Mutations in a minibinder against the ATP synthase epsilon chain

The binder covers a stretch of beta strands and adjoining loops on the ATP synthase epsilon chain from Peptostreptococcaceae, a surface that mixes hydrophobic side chains with polar and charged ones.

The target sequence is: MATFNLQIVTPDKLFYNEEVDMLVVRTTEGDVGILKGHTDYVASLDIGIIKIKKDGVFKEATIAGGFIQVDKEKTTILTEAAEWPIEIDVERAKKAKELAESIINRKLSEREMDMAEVRLKKALNRIRTAQKD

The starting design, a helical minibinder of 74 residues, is: MSEIKKAATEFLKRLGGNGTRESVKAFIPLDDPDLEGSLRLLARLVAAAIRRVYGVEDVSADDVLRQLREAVAQ

A model of the two together, with the target as the first chain:
């Protein structure tokens, strides 16, 4: 079975470093599937879920945005935060959602609203991921 | 230098070797209202990757950030 190395790096730790069958990510340009031998590729990642296929089994993790670099043998994801579904503190994510919505509803400056929209996307992504079976 | 450091150097070249400005544009729109914040994030994440994945402990986020700023200023 053809595999490639997937490394997922946060500022605090090496979140993932294994040989995998397939990676699906959401870039700012759309969803991309990565297999061994994929052409060289660099992109920004949206806030979302990545899907990792290893030994025929998919696992999901949240990514808080970031960047991806792909070559034929290795894929590296750089992100500020990555979490497995069981690691997600759903109650904190719900509170973060409510706070972001409050800021957006107050119609503050364009910068403050943009920042709040990013925080809302992060919170919704974490809630949705943690509540999947 | 180790093979890991060579790989980290090559990673930085992809960001900047044949068009650092174009490489930054692939990650960050140059009209981003918080371009400086985005550059700082990218620099911190790249430095972390170089240290933790490639074992190059002397690379600082400030060094990477300086290279990114120079590229954008062209």
């Amino acid at each position: 079975m053809a595999t490639f190395n997937l490394q997922i790096v946060t500022p605090d730790k090496l979140f993932y470093n294994e040989e995998v069958d397939m990676l699906v990510v959401r870039t700012t340009e759309g969803d991309v599937g990565i297999l061994k031998g994929h052409t060289d590729y660099v992109a920004s990642l949206d806030i979302g879920i990545i899907k990792i296929k290893k030994d025929g089994v998919f696992k999901e993790a949240t990514i808080a945005g970031g960047f991806i670099q792909v070559d034929k043998e290795k894929t590296t994801i750089l992100t500020e935060a990555a979490e497995w579904p069981i690691e997600i503190d759903v109650e904190r994510a719900k509170k973060a959602k409510e706070l972001a919505e409050s800021i957006i509803n107050r119609k503050l400056s364009e910068r403050e609203m943009d920042m709040a929209e990013v925080r809302l996307k992060k919170a919704l992504n974490r809630i949705r991921t943690a509540q999947k079976d | 230098m180790s093979e890991i450091k060579k790989a980290a150097t090559e990673f930085l070249k992809r960001l900047g070797g044949n068009g650092t400005r174009e490489s930054v544009k692939a990650f960050i729109p140059l009209d981003d209202p918080d371009l400086e914040g985005s550059l700082r994030l990218l620099a911190r994440l790249v430095a972390a990757a170089i240290r933790r994945v490639y074992g190059v402990e002397d690379v600082s986020a400030d060094d990477v950030l300086r290279q990114l700023r120079e590229a954008v200023a062209q």

All structures and binding effects here are computed, not measured, and may be mistaken. Each variant is built on the incumbent, the best design so far, and its mutations carry forward only if it replaces that design.

The first variant combines F11L, R14H and R52M, and the predicted verdict is a loss. In the incumbent, binder Phe11 grazes target Gln69, Arg14 forms a salt bridge with target Asp71, and Arg52 hydrogen-bonds to the backbone of target Pro11. The variant cannot be placed reliably. Losing the arginines' polar contacts may contribute, but no mutation is isolated.

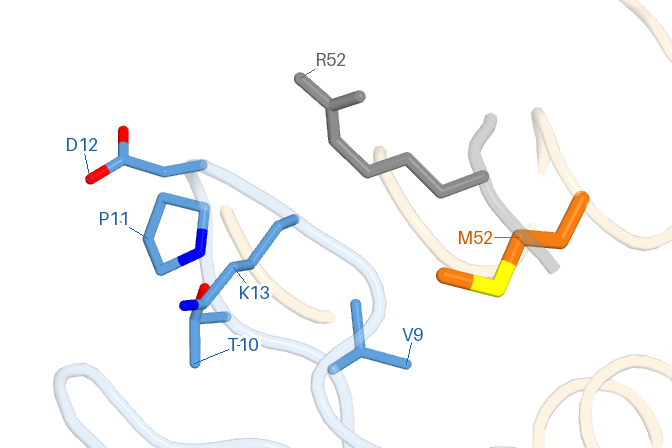
R52M overlaid on the earlier pose near target Pro11, Asp12 and Lys13, with the old side chain gray, the new one orange and target residues blue. Only one of the repeated predictions is pictured each time, with dashes for its possible hydrogen bonds; the text goes by what most predictions agree on, which may be fewer bonds.

Per the model, binding after A26S, F27T and V53H moves downward, and the docking becomes uncertain. Binder Phe27, on helix 2, normally lies against target Val42, Ala43 and Phe67, with Ala26 brushing the same patch and Val53 meeting target Gln7. Threonine probably covers that hydrophobic patch poorly, though all three mutations add polarity.

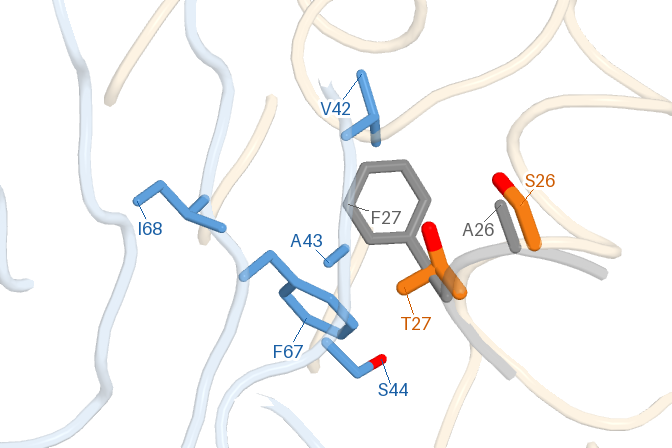
F27T and A26S overlaid on the earlier pose near target Val42, Ala43 and Phe67.

Once A48F is made, the binder is expected to grip more loosely than the incumbent. Binder Ala48, on helix 3, sits against target Pro11. No dependable pose emerges with phenylalanine, suggesting that a space suited to a methyl group cannot take a ring.

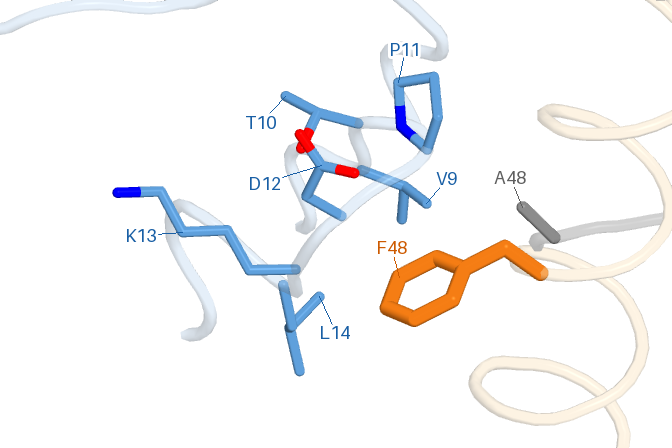
A48F beside target residues Val9 through Leu14.

Carrying R14S alone, the binder is impaired in predicted binding and has no clear placement. Serine cannot reproduce the salt bridge from binder Arg14, on helix 1, to target Asp71. It also favors helices less, so either effect could matter.

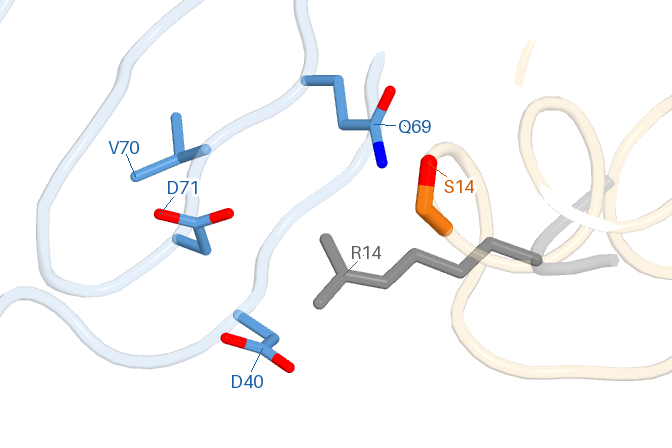
R14S overlaid on the earlier pose near target Gln69 and Asp71.

Engineered into the incumbent, A8S, R52L and L68Y tighten modelled binding, and all three carry forward. Binder Leu52, on helix 3, keeps arginine's contact with target Lys13 but gives up those with Pro11 and Asp12. Binder positions 8 and 68 make no consistent target contact before or after, so the contacts leave the gain unexplained.

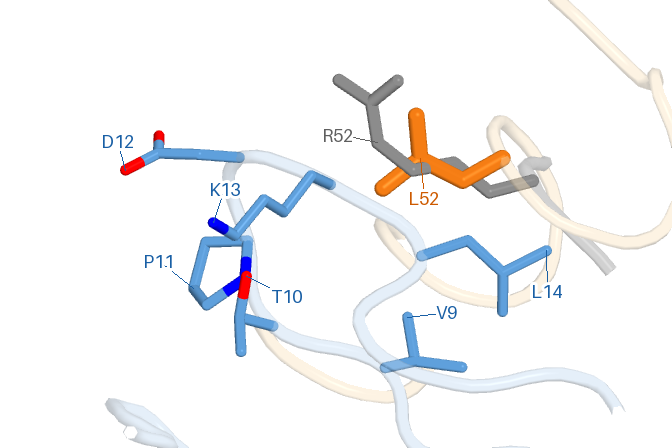
R52L beside target Pro11, Asp12 and Lys13.

For A26V, R44H and L52I, the computed verdict is a large loss, with no trustworthy pose. The incumbent's Arg44, on helix 3, pairs with target Glu80, while its Leu52 meets target Lys13 and its Ala26 grazes target Val42. Shorter and mostly uncharged, histidine would struggle to keep the salt bridge, although the other mutations may share the blame.

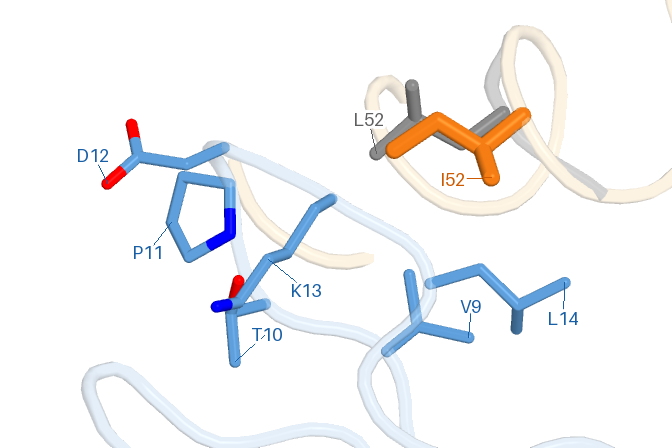
L52I beside target residues Val9 through Leu14.

According to the model, L42F moves binding downward. Binder residue 42, on helix 3, touches target Phe67 as either leucine or phenylalanine. However, binder Leu41 loses its own contact with Phe67, while binder Phe27 picks up target Ala43. The larger ring seems to disturb its neighbors' packing.

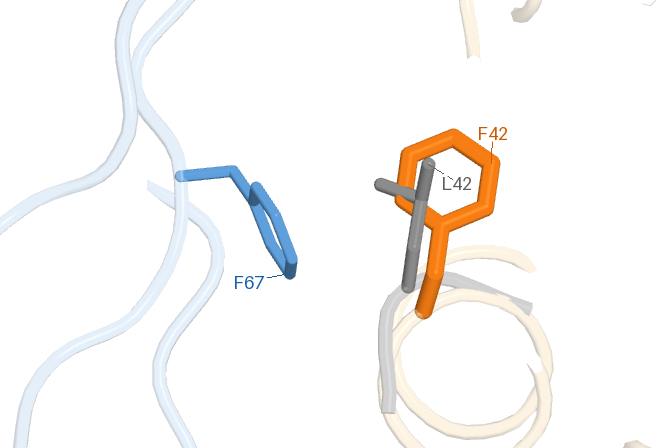
L42F beside target Phe67.

With I4E, R14E and Y54F made, the binder is predicted to hold the target more tightly, and this variant becomes the incumbent. Binder position 14 loses its salt bridge to target Asp71, position 54 loses a glancing contact with target Lys74, and none of the new side chains steadily engages the target. The contacts do not explain the gain, but the bridge appears dispensable in this combination.

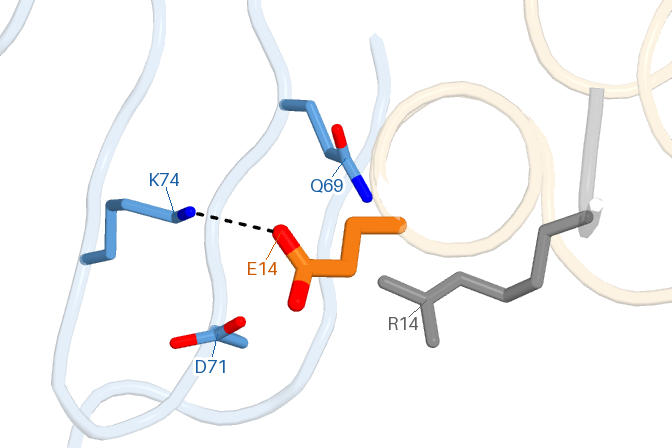
R14E near target Gln69, Asp71 and Lys74, with the old binder overlaid on the new pose.

Carrying L52E, the binder is greatly impaired in modelled binding. Binder Glu52 still meets target Lys13 but now also lies against Asp12, and binder Arg44 loses some packing against target Glu80. Repulsion between the new carboxylate and target Asp12 is a plausible cause.

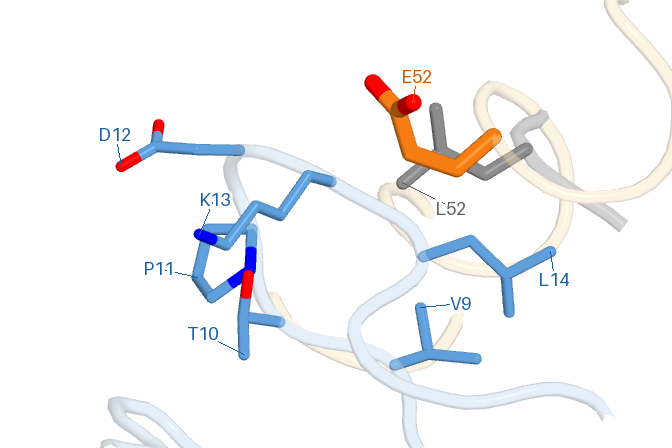
L52E beside target Asp12 and Lys13.

Introduced together, F27I, R44K and R51K loosen predicted binding. Binder Ile27 retains target Val42, Phe67 and the backbone hydrogen bond to Ser44, but trades Gln69 for Ala43. Binder Lys44 keeps the salt bridge to target Glu80, though its packing moves to Pro11. Binder position 51 has no steady contact either way, and Phe11 loses target Thr76. Several small packing changes may add up.

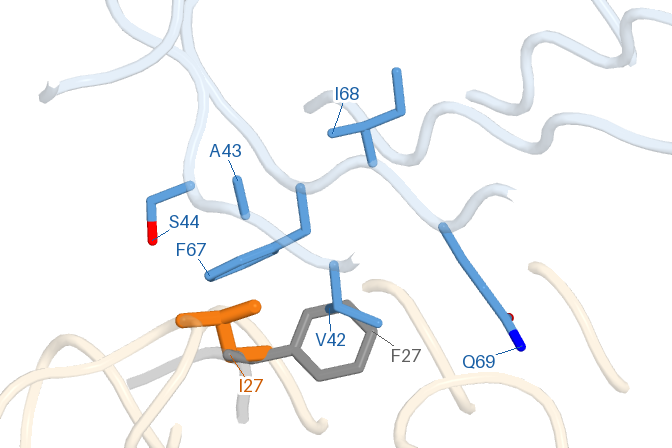
F27I beside target Val42, Ala43, Phe67 and Gln69.

For F11Q, L42M and L45N, the predicted verdict is a heavy loss, and no reliable complex emerges. The incumbent's Leu45, on helix 3, nestles among target Pro11, Phe67, Leu78, Thr79 and Glu80. A polar asparagine likely suits this largely hydrophobic site badly. Binder Phe11 and Leu42, which rest on target Thr76 and Phe67 respectively, change too, so the cause may be shared.

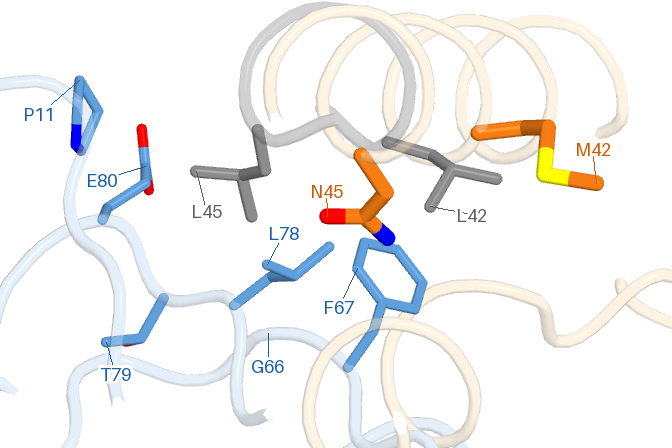
L45N and L42M overlaid on the earlier pose near target Pro11, Phe67 and Leu78.

Computed binding after L15Y, A49V and F54L moves downward. Binder Tyr15 gains hydrogen bonds to target Gln7 and Lys74 and packs against Thr76, which binder Phe11 no longer touches. Binder Val49 reaches target Leu78 as well as Val9, while position 54 stays uninvolved. The added bulk may displace existing packing despite creating contacts.

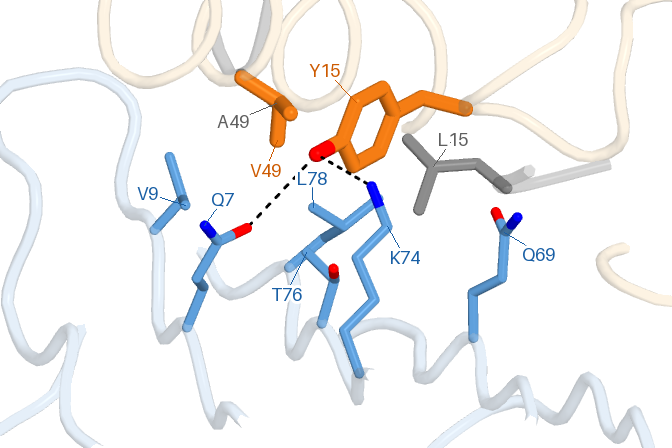
L15Y and A49V near target Gln7, Val9, Lys74, Thr76 and Leu78.

Once F27L is made, the binder is expected to hold on more loosely. Like isoleucine, leucine keeps target Val42, Ser44 and Phe67 but exchanges Gln69 for Ala43, and binder Phe11 again loses target Thr76. This isolated mutation suggests that the ring's reach and shape matter beyond hydrophobicity.

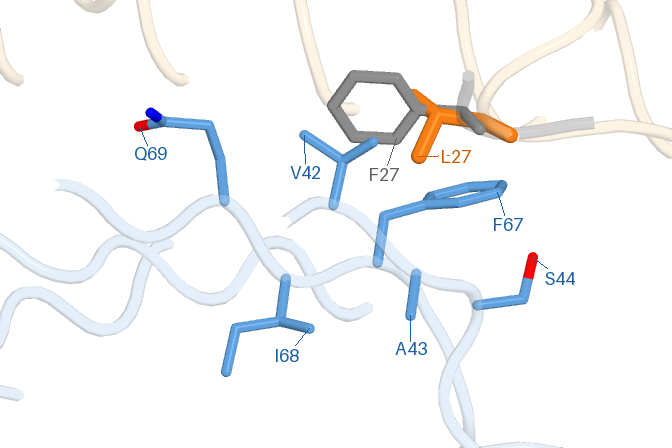
F27L beside target Val42, Ala43, Phe67 and Gln69.

Bearing L41N, R44K and L52Y, the binder is severely impaired in predicted binding and cannot be docked with confidence. The incumbent's Leu41 spans target Phe67 and Glu80, its Arg44 pairs with Glu80, and its Leu52 meets target Lys13. Lysine keeps the salt bridge in an earlier variant, so polar Asn41 and bulky Tyr52 are the likelier suspects.

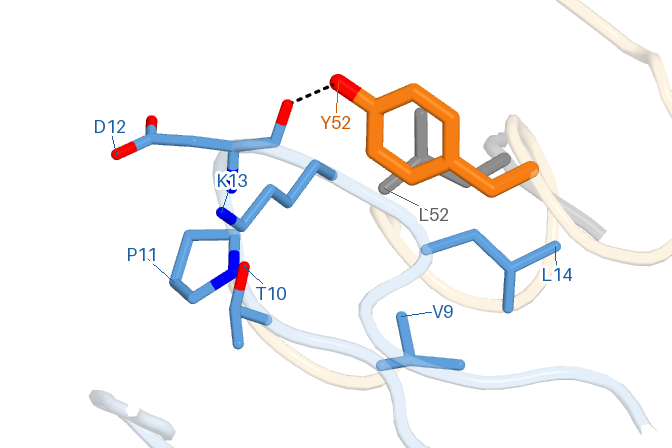
L52Y beside target residues Val9 through Leu14.

Engineered into the incumbent, G19P tightens computed binding and is kept. This binder loop position has no lasting target contact as either residue. Proline may stiffen the loop and help position the helices, although the contacts offer no explanation.

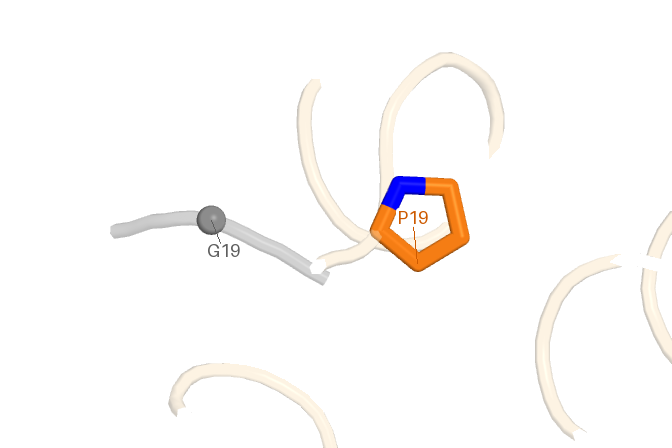
G19P with the old binder overlaid on the new pose and no target residue near enough to draw.

For K5H, A7L and F11T, the modelled verdict is a large loss. On helix 1, binder Thr11 keeps target Gln69 but loses Thr76, while binder Ser8 gains a hydrogen bond to target Asp71. Binder position 5 only skims the target before and after, and position 7 has no steady contact. Loss of the ring's coverage is a reasonable but unisolated explanation.

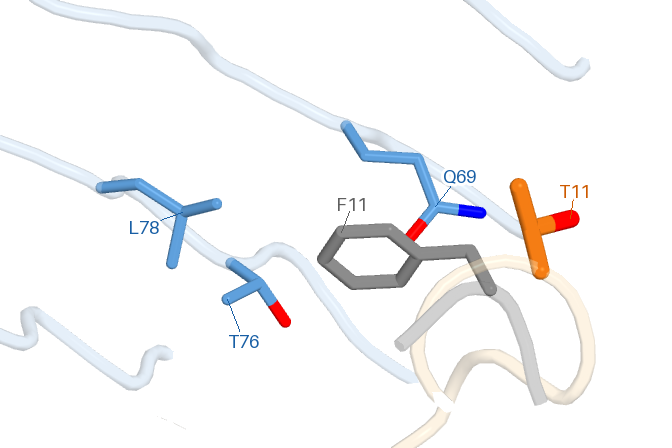
F11T beside target Gln69, Thr76 and Leu78.

Per the model, binding after G17K, I50L and L52V moves upward, giving a new incumbent. Binder Val52 touches target Val9 and Leu14 in addition to Lys13, and binder Val53 also gains Val9. Binder positions 17 and 50 remain without steady target contacts. Compact valine may let helix 3 settle closer, though the other mutations could contribute.

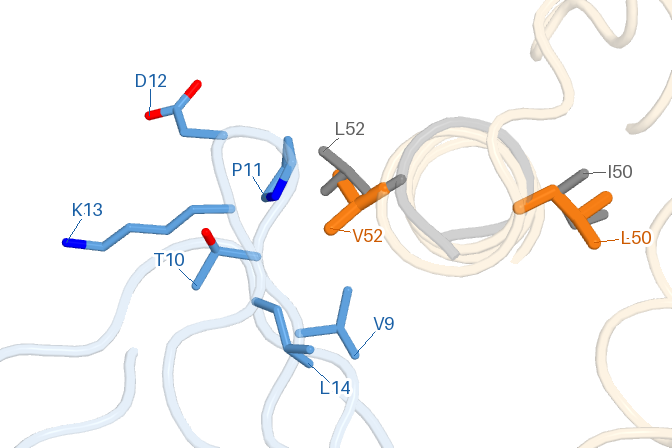
L52V and I50L near target Val9, Lys13 and Leu14.

Once S8A is made, the binder is predicted to grip far more loosely. In this incumbent, binder Ser8 makes a backbone hydrogen bond with target Asp71 and rests against Lys74, whereas alanine merely brushes target Gln7. The pose shifts: binder Phe27 loses target Val42, Arg51 loses its hydrogen bond to target Pro11, and Val52 slides from target Val9 toward Pro11 and Asp12. A new backbone hydrogen bond between binder Glu4 and target Gln7 does not compensate. Serine apparently helps keep the interface in register.

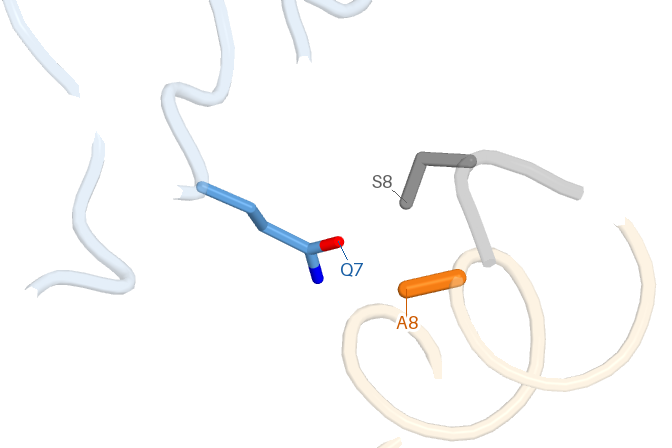
S8A near target Gln7, with the old binder overlaid on the new pose.

Carrying L42Q, R44Y and V52M, the binder is sharply impaired in expected binding, and its placement is uncertain. Glutamine puts polarity where binder Leu42 meets target Phe67, tyrosine removes the charge that pairs with target Glu80, and methionine lengthens the side chain facing target Val9, Lys13 and Leu14. Any of these could be responsible.

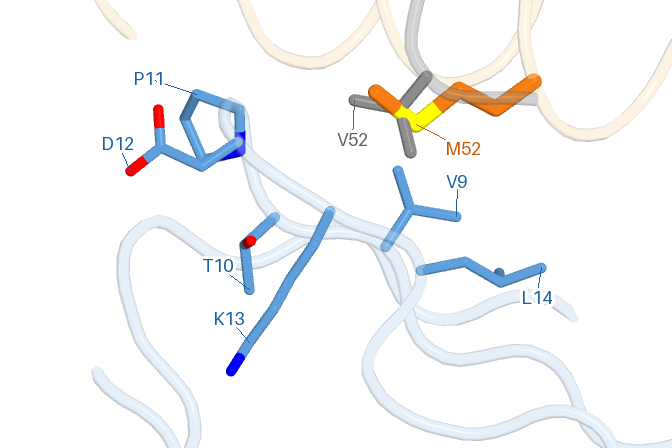
V52M beside target Val9, Lys13 and Leu14.

The best design overall carries I4E, A8S, R14E, G17K, G19P, I50L, R52V, Y54F and L68Y. It is predicted to bind far better than the start, with a confidently modelled interface. Its sequence is: MSEEKKASTEFLKELGKNPTRESVKAFIPLDDPDLEGSLRLLARLVAAALRVVFGVEDVSADDVLRQYREAVAQ

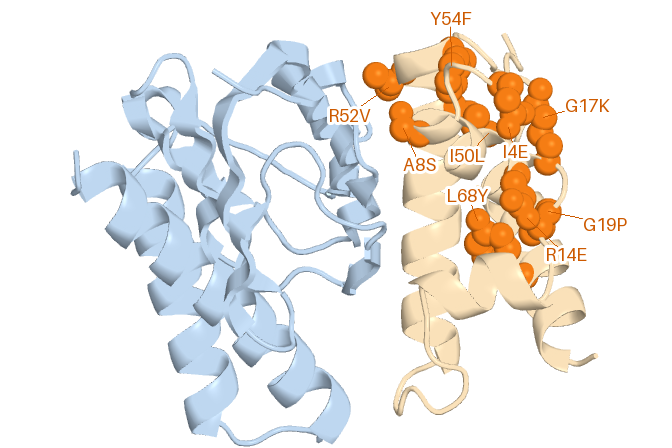
The final complex, with the target pale blue, the binder pale orange and side chains that differ from the start as orange spheres.

The predictions favor a hydrophobic center, with binder Leu41, Leu42 and Leu45 around target Phe67, joined by Phe27 and Ile28. Shape matters there: phenylalanine is preferred to leucine at binder position 27, leucine to phenylalanine at 42, and small alanine to phenylalanine at 48, against target Pro11. Binder Arg44 supplies a salt bridge to target Glu80, and aromatic Phe11 covers target Gln69 and Thr76, although the support for positions 11, 41, 44 and 45 comes only from combined mutations.

Around that center, the predictions favor serine at binder position 8, near target Asp71 and Lys74, and proline in the loop at 19. Valine suits binder position 52, beside target Val9, Lys13 and Leu14, though its benefit is not isolated. They argue against an acid next to target Asp12, polar replacements in the hydrophobic center, and extra bulk where helix 3 already lies against the target.